# Minibinder variants against a pectate lyase domain-containing protein

The target was a pectate lyase domain-containing protein from a flowering plant (Mesangiospermae), possibly a single domain of it. The site lay near its C-terminal end, on short strands and their flanking loops.

Target sequence: MSTRCYDHPWWGRAEPIYVTTCPRHSKSKEGSISNLFFVHITSTSENGVFLSGSKGGLLSDLRFINLDLTYRRWTNNDGGLVDYRPGCQGLVKHNTAGIIMEHINGLVIDNVNMRWSDDPLRQWNDSLDFRSTTVNNISLLNFHSSLYKQ

Starting binder sequence: HHSGLTPEERITQEIRFGQVYVELLKKLSDLRLKVEAGEDPETVSAAYDELAREFRAFRDDYIRNYGSEDDNIRFFAHRLHLLREVMRQYQ

Backbone model:
């Protein structure tokens, strides 16, 4: 599958891409999601990309191709509030990243540029954040980050 | 306009650096989880020193091939610093 989206200003905790297999309810069974293409996307957002599988429902075979992602904070939110859904950790506060990854098997990052409009070291920890031991088969080709210069 | 590499050679180099960087990210994540779990401070400290040494080798190799750091390298260095701060709090 291939998708395209354009620049959309995000408020607070809005992610430019949000993919999860975590259930909406704690009693629900995890699904699985695979073979997703995100191609030729330009975004400006207050939060990073969120990719969260679950132990019982991995994300697999995702492809990010030709992405230009700009991160900035224009509200008074500190950021870092992440929704893992009630079927997993629920709402958790932690520092955010350009791409947060948990329980993934197969992601291609090909020609992806990340830019921070503000000093990211004050508000962000990573360009890529691996948050579980089950983040496997990640491929990076032509991946760059640009920090804001003061 | 780069360094005399063919397109194929440049792709191979990008893949190599990407693979090493992913390996470093996995090691950083694994170490962070061990720190948060309260593993033995001496074991964690030794693993930190090894990871920091591997990162410096990667950074030096990257600069040798590309002429400068990428900001992903600065992110990783910052994460190592933050992890060291967290490790002090658990000790």
């Amino acid at each position: 599958m291939s998708t395209r989206c354009y620049d959309h200003p995000w408020w607070g905790r809005a992610e430019p891409i949000y993919v999860t297999t975590c259930p909406r309810h704690s009693k629900s069974k995890e699904g699985s999601i695979s073979n997703l293409f995100f191609v030729h996307i330009t975004s400006t957002s207050e939060n990073g990309v969120f990719l969260s599988g679950s132990k019982g429902g991995l994300l697999s075979d995702l492809r990010f191709i030709n992405l230009d992602l700009t991160y900035r904070r224009w509200t008074n939110n500190d950021g870092g509030l992440v929704d893992y859904r009630p079927g997993c950790q629920g709402l958790v506060k932690h520092n955010t990243a350009g791409i947060i990854m948990e329980h993934i098997n197969g992601l291609v990052i090909d020609n992806v540029n990340m830019r921070w409009s503000d000093d990211p070291l004050r508000q962000w920890n990573d360009s890529l954040d691996f948050r579980s031991t089950t983040v496997n088969n990640i491929s990076l080709l032509n991946f760059h980050s640009s920090l804001y210069k003061q | 306009h780069h360094s005399g590499l063919t397109p194929e050679e440049r792709i191979t180099q990008e893949i190599r650096f990407g693979q090493v960087y992913v390996e470093l990210l996995k090691k950083l994540s694994d170490l962070r989880l061990k720190v948060e779990a309260g593993e033995d401070p001496e074991t964690v400290s030794a693993a930190y020193d090894e990871l920091a040494r591997e990162f410096r080798a990667f950074r030096d190799d990257y600069i040798r091939n590309y002429g400068s750091e990428d900001d992903n390298i600065r992110f990783f260095a910052h994460r190592l610093h933050l992890l060291r701060e967290v490790m002090r709090q658990y000790q």

The 91-residue binder laid helix 1 against the target's strand residues Leu128, Phe130, Ile138 and Leu140, and helix 3 near the loops carrying Asp126 and Leu147. Below, residues numbered above 100 belong to the target and all others to the binder. Nothing was measured: the structures were predicted, and each outcome came from comparing modelled interfaces. Each variant was made from the running best, initially the starting design, and judged against it.

Variant 1. Gly18His, Arg32Asp and Arg79Leu changed both binding helices. Gly18 had grazed the target's Leu140, Arg32 had formed a salt bridge with Asp129 and a hydrogen bond to the Phe130 backbone, and Arg79 had paired with Asp126. The variant ranked far worse, with no reliable binding pose. Removing both salt bridges and facing Asp129 with another acid probably contributed.

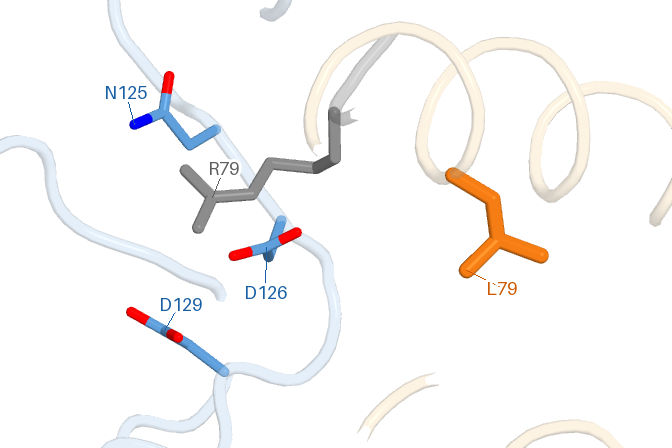
Arg79Leu laid onto the earlier pose near Asn125, Asp126 and Asp129, with the old side chain gray, the new one orange and target residues blue. The close-ups each come from a single predicted structure, whose polar contacts are dashed; the text follows the consensus of the predictions, so the two can differ.

Variant 2. Ile15Thr, Ser29Asp and Phe75Lys came together. Ile15 had brushed Leu140 and Leu141, Ser29 had hydrogen-bonded to the Phe130 backbone, and Phe75 had packed among Trp116, Pro120, Leu121, Asn125 to Ser127 and Leu147. Predicted affinity fell sharply, and the binder could not be placed with confidence. Charges may have been hard to bury in these spots, though no mutation was isolated.

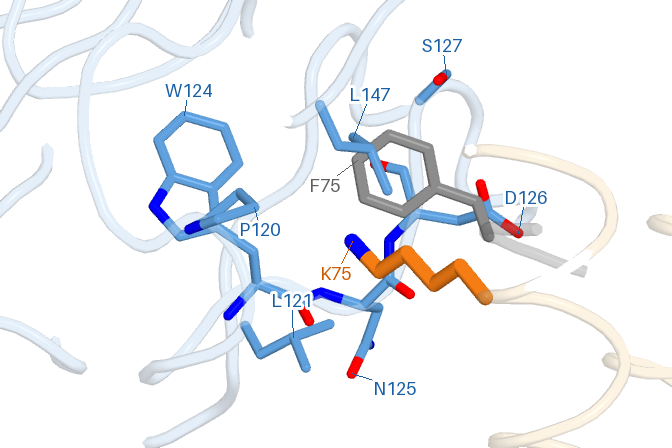
Phe75Lys near Leu121, Asp126, Ser127 and Leu147.

Variant 3. Val22Leu altered a residue resting on the target's hydrophobic Phe130, Ile138 and Leu140, while Phe75Lys and Arg79Lys replaced the ring beside Ser127 and the partner of Asp126. The design was predicted to bind much more weakly and had no trustworthy pose. Keeping a positive charge at 79 was not enough, and Lys75, shared with variant 2, was a plausible culprit.

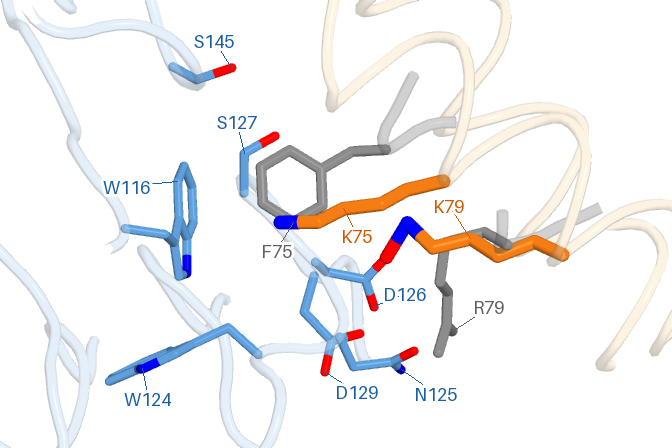
Phe75Lys and Arg79Lys near Asn125, Asp126 and Ser127.

Variant 4. Leu25Glu, Ser29Gly and Phe75Gln replaced a leucine lying on Leu128 and Phe130, the serine bonded to Phe130, and the broadly packed ring. Predicted affinity was lower. The pose shifted, Glu25 lost Leu128, and Gly29 only skimmed Phe130. Gln75 hydrogen-bonded to Ser127 and the Ser145 backbone, which apparently did not make up for thinner hydrophobic packing.

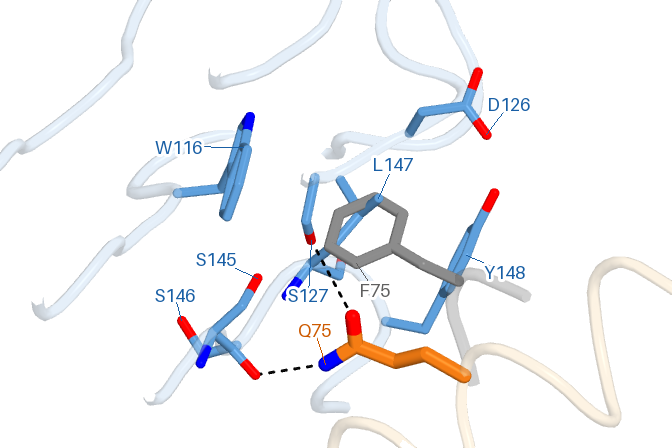
Phe75Gln near Ser127, Ser145, Leu147 and Tyr148.

Variant 5. Ile15Val, Ser29Ile and His78Val changed residues that had touched Leu140 and Leu141, Phe130, and Leu121, respectively. The ranking was essentially unchanged. Both valines retained their contacts. Ile29 gave up the hydrogen bond but packed along Phe130, Arg131 and Ser132, perhaps an even trade.

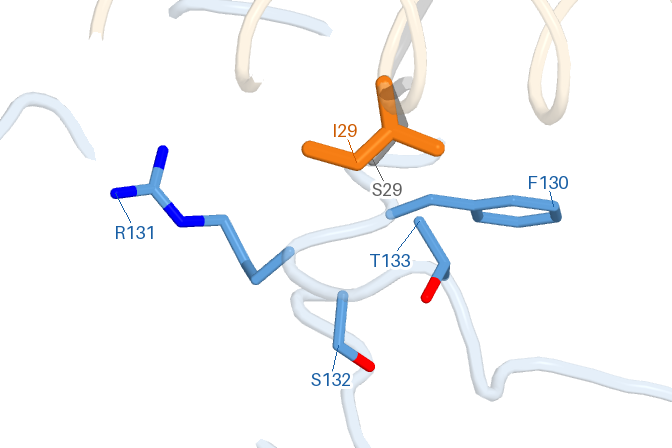
Ser29Ile beside Phe130, Arg131 and Ser132.

Variant 6. Glu14Leu, Leu25Trp and Arg79Tyr replaced a light contact with Leu140 to Asn142, the leucine on Leu128 and Phe130, and the salt bridge to Asp126. Together they were expected to reduce affinity. Leu14 made no lasting contact, Trp25 spread onto Asp126 and Ser127, and Tyr79 packed on Trp124 to Asp126. The pose moved and the binder's Arg32, Asp71 and Asn72 lost hydrogen bonds, suggesting that the large rings displaced it.

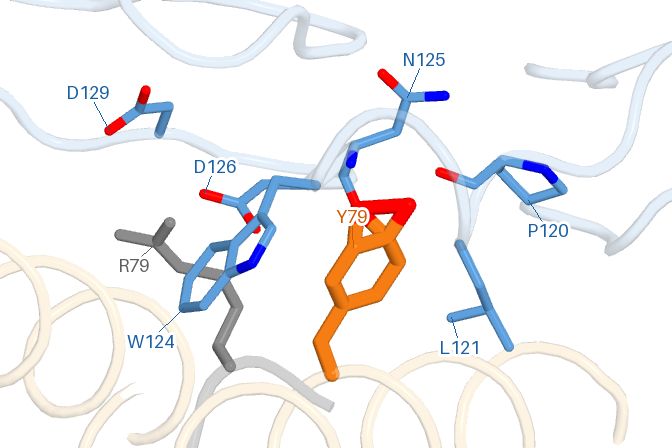
Arg79Tyr beside Trp124, Asn125 and Asp126.

Variant 7. Glu14Asn and Ile15Val changed two residues at the fringe of Leu140 and Leu141, and Arg74Ile changed one lying on Leu147. Predicted affinity held level. Asn14 stayed peripheral, Val15 packed on Leu141, and Ile74 still met Leu147, so the charges at 14 and 74 seemed dispensable.

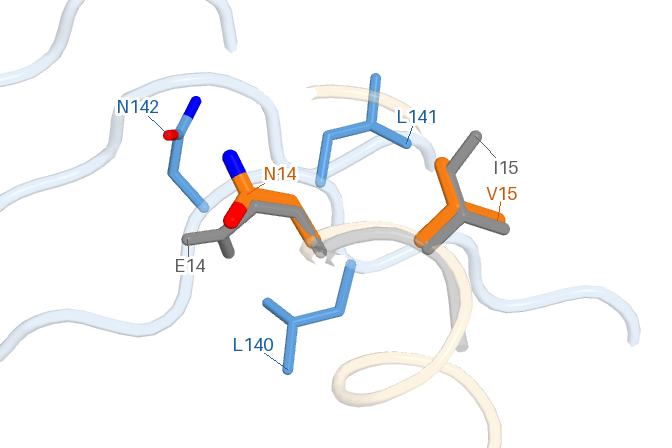
Glu14Asn and Ile15Val near Leu140, Leu141 and Asn142.

Variant 8. Asp70Glu, Asn72Ser and Phe75Leu clustered around the start of helix 3. Asp70 had grazed His144 and Ser145, Asn72 had hydrogen-bonded to Ser127 and Ser145 while touching Phe143, and Phe75 had lain against the loops. The variant ranked far worse and yielded no dependable pose. Serine may have been too short for those bonds, and leucine offered neither the ring's breadth nor a polar tip.

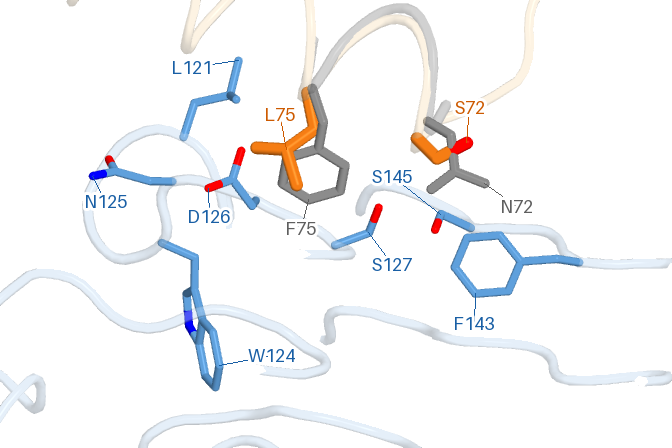
Phe75Leu and Asn72Ser laid onto the earlier pose near Ser127, Phe143 and Ser145.

Variant 9. Glu14Phe and Asp70Glu altered marginal contacts near Leu141 and His144, and Arg32Ile replaced the partner of Asp129. Predicted affinity dropped steeply, leaving the pose uncertain. Isoleucine could supply neither the salt bridge nor the hydrogen bond to Phe130, a likely cost, although Glu70 was also shared with variant 8.

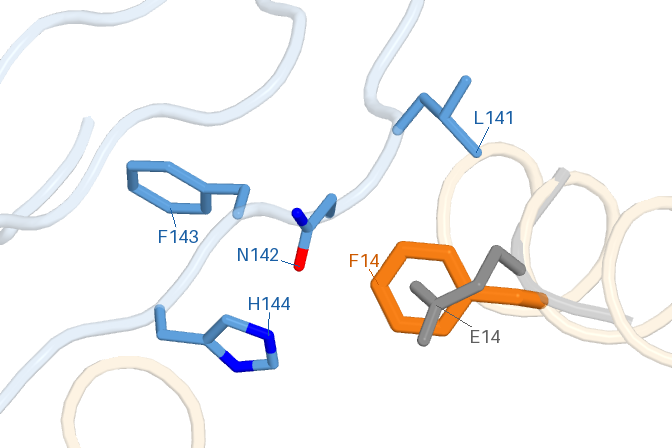
Glu14Phe laid onto the earlier pose near Leu141, Asn142 and Phe143.

Variant 10. Lys26His, Asp71Asn and Asn72Tyr changed three hydrogen-bonding residues. Lys26 had crossed Phe130 to reach Asn136 and the Val135 backbone, Asp71 had bonded to the Leu147 backbone, and Asn72 to Ser127 and Ser145. Much weaker binding was predicted, with no credible pose. Histidine probably lacked lysine's reach, and tyrosine may have crowded the space at 72.

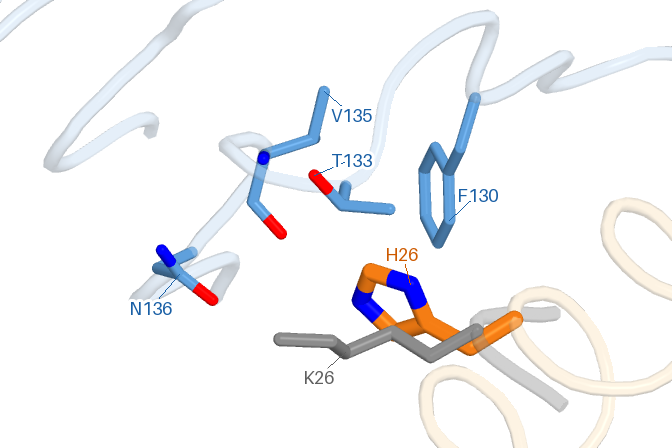
Lys26His near Phe130, Val135 and Asn136.

Variant 11. Val22Leu, Lys26Leu and Phe75Gln replaced two residues on Phe130 and the ring against the loops. This variant ranked worse. In a shifted pose, Leu22 kept valine's partners and Gln75 bonded to Ser127 and Ser145. Leu26 still lay on Phe130 but lost the bonds to Val135 and Asn136, which may explain part of the decline.

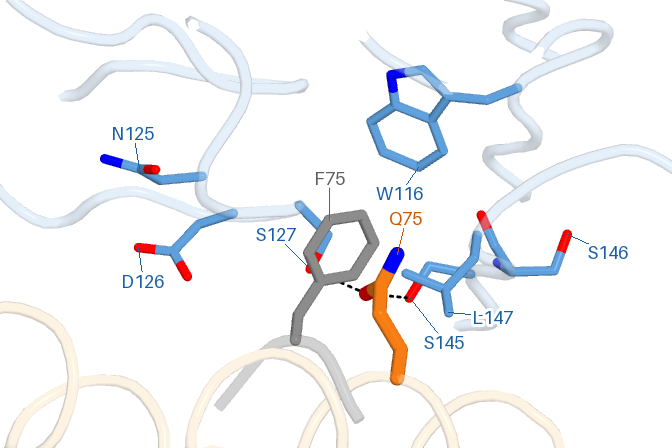
Phe75Gln near Ser127, Ser145 and Leu147.

Variant 12. Arg32Glu, Asp71Lys and Arg79Leu changed the charges at residues that had engaged Asp129, Leu147 and Asp126, respectively. Predicted affinity was far lower, and no convincing pose emerged. As in variant 1, the target's two aspartates were left without their arginines and probably repelled the new acid.

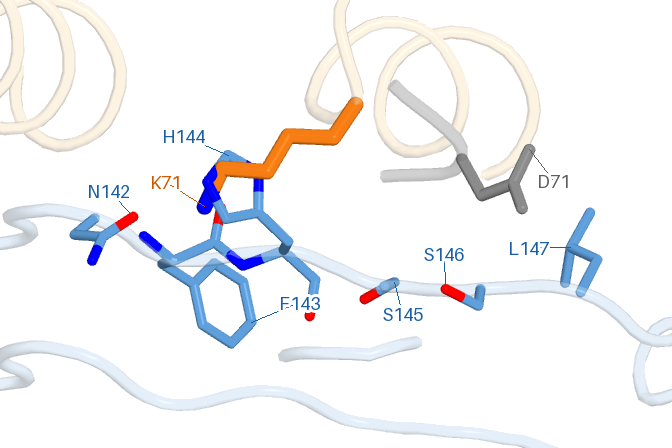
Asp71Lys laid onto the earlier pose near Ser145, Ser146 and Leu147.

Variant 13. Val22Ile, Ser29Val and Arg79Tyr altered the contact with Ile138 and Leu140, the hydrogen bond to Phe130 and the salt bridge to Asp126. The design was predicted to bind more weakly. Ile22 kept the same partners, Val29 touched only Phe130, without the wider packing of Ile29, and Tyr79 lay on Trp124 to Asp126. Packing apparently failed to repay the lost polar bonds.

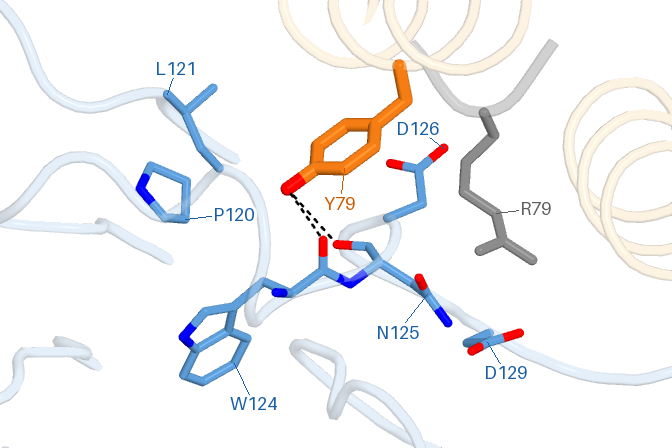
Arg79Tyr against Trp124, Asn125 and Asp126.

Variant 14. Phe17Arg and Ile63Val changed residues with no lasting target contact, and Phe75Glu replaced the ring spanning Leu121, Ser127 and Leu147. Predicted affinity rose, and all three mutations were carried into a new running best. Arg17 and Val63 stayed off the interface. Glu75 hydrogen-bonded to both the side chain and backbone of Ser127 and packed on Tyr148, despite the nearby like charge of Asp126. The binder's His78 gained Tyr148, Arg79 reached the Leu128 backbone and Asn72 traded Ser127 for the Phe143 backbone, while Asp71 lost its bond to Leu147. The double hold on Ser127, unseen with glutamine, may have helped, but the other two mutations could also have contributed.

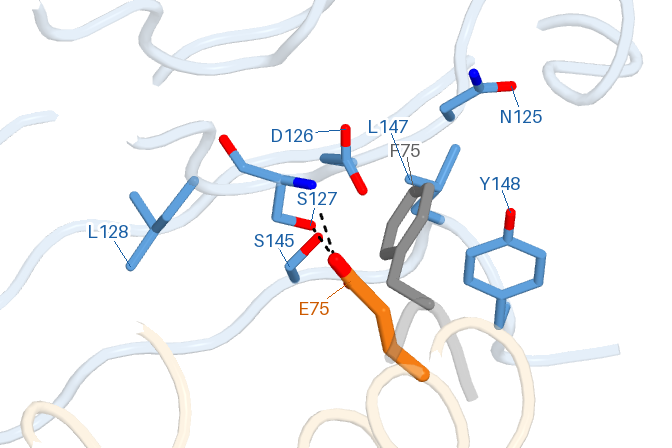
Phe75Glu beside Asp126, Ser127 and Tyr148.

Variant 15. Leu31Ile and Glu42Ala lay away from the target, while Arg79Gln replaced the residue holding Asp126 and the Leu128 backbone. Predicted affinity stayed about the same, so the running best was retained. Ile31 and Ala42 made no steady contact. Gln79 hydrogen-bonded to Asp126 and the Asn125 backbone, suggesting that a neutral donor could substitute for the salt bridge in this design.

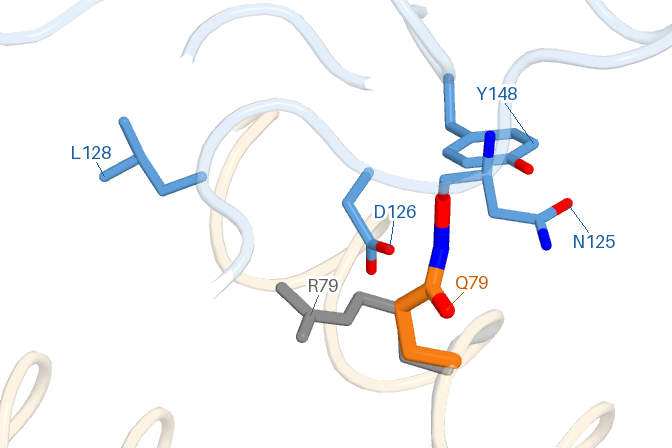
Arg79Gln near Asn125, Asp126 and Leu128.

Variant 16. Glu14Gln changed a residue that had only skimmed Leu141, and Leu31Ile and Phe76Leu changed two without steady target contacts. The variant was predicted to bind more tightly, and all three mutations were kept. Gln14 packed on Leu141, perhaps more easily without a charge, while Ile31 and Leu76 remained off the interface. The contacts explained little of the gain.

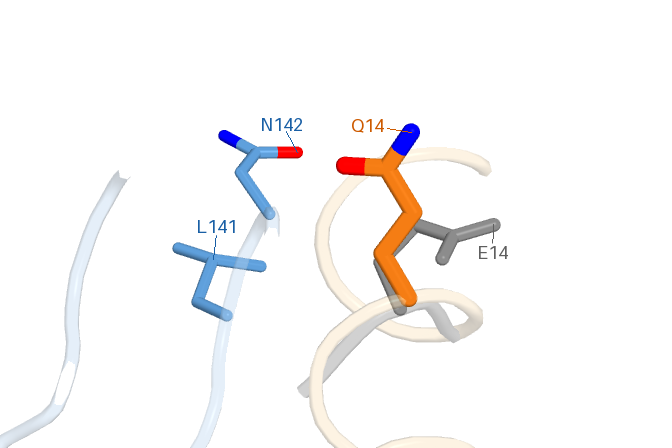
Glu14Gln beside Leu141 and Asn142.

Variant 16 was the best overall, combining Glu14Gln, Phe17Arg, Leu31Ile, Ile63Val, Phe75Glu and Phe76Leu. It ranked far better than the start, with a confidently predicted interface.

Final binder sequence: HHSGLTPEERITQQIRRGQVYVELLKKLSDIRLKVEAGEDPETVSAAYDELAREFRAFRDDYVRNYGSEDDNIRELAHRLHLLREVMRQYQ

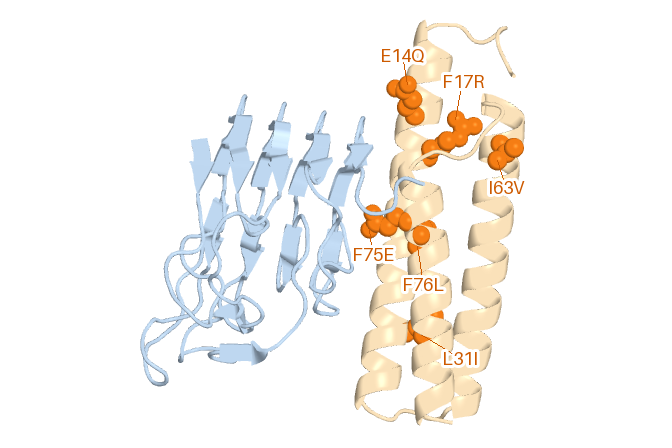
The final complex, with the target pale blue, the binder pale orange and side chains that differ from the start as orange spheres.

The predictions favored a hydrophobic helix 1 face flanked by polar anchors, though mutations always came in groups and single-position preferences remained inferences. The binder's Tyr21, Val22 and Leu25 covered the target's Leu128, Phe130, Ile138 and Leu140. Lys26 supplied a long donor for Val135 and Asn136, and Arg32 a positive charge for Asp126 and Asp129. Position 29 suited serine's hydrogen bond or isoleucine's wider packing, and a neutral glutamine fitted at 14.

On helix 3, the predictions favored asparagine at 72, glutamate at 75 to hold Ser127, and arginine or glutamine at 79 to engage Asp126. They argued against replacing Lys26, Arg32 or Asn72, enlarging Val22, and placing an acid or tryptophan at 25, lysine, leucine or glutamine at 75, or leucine or tyrosine at 79.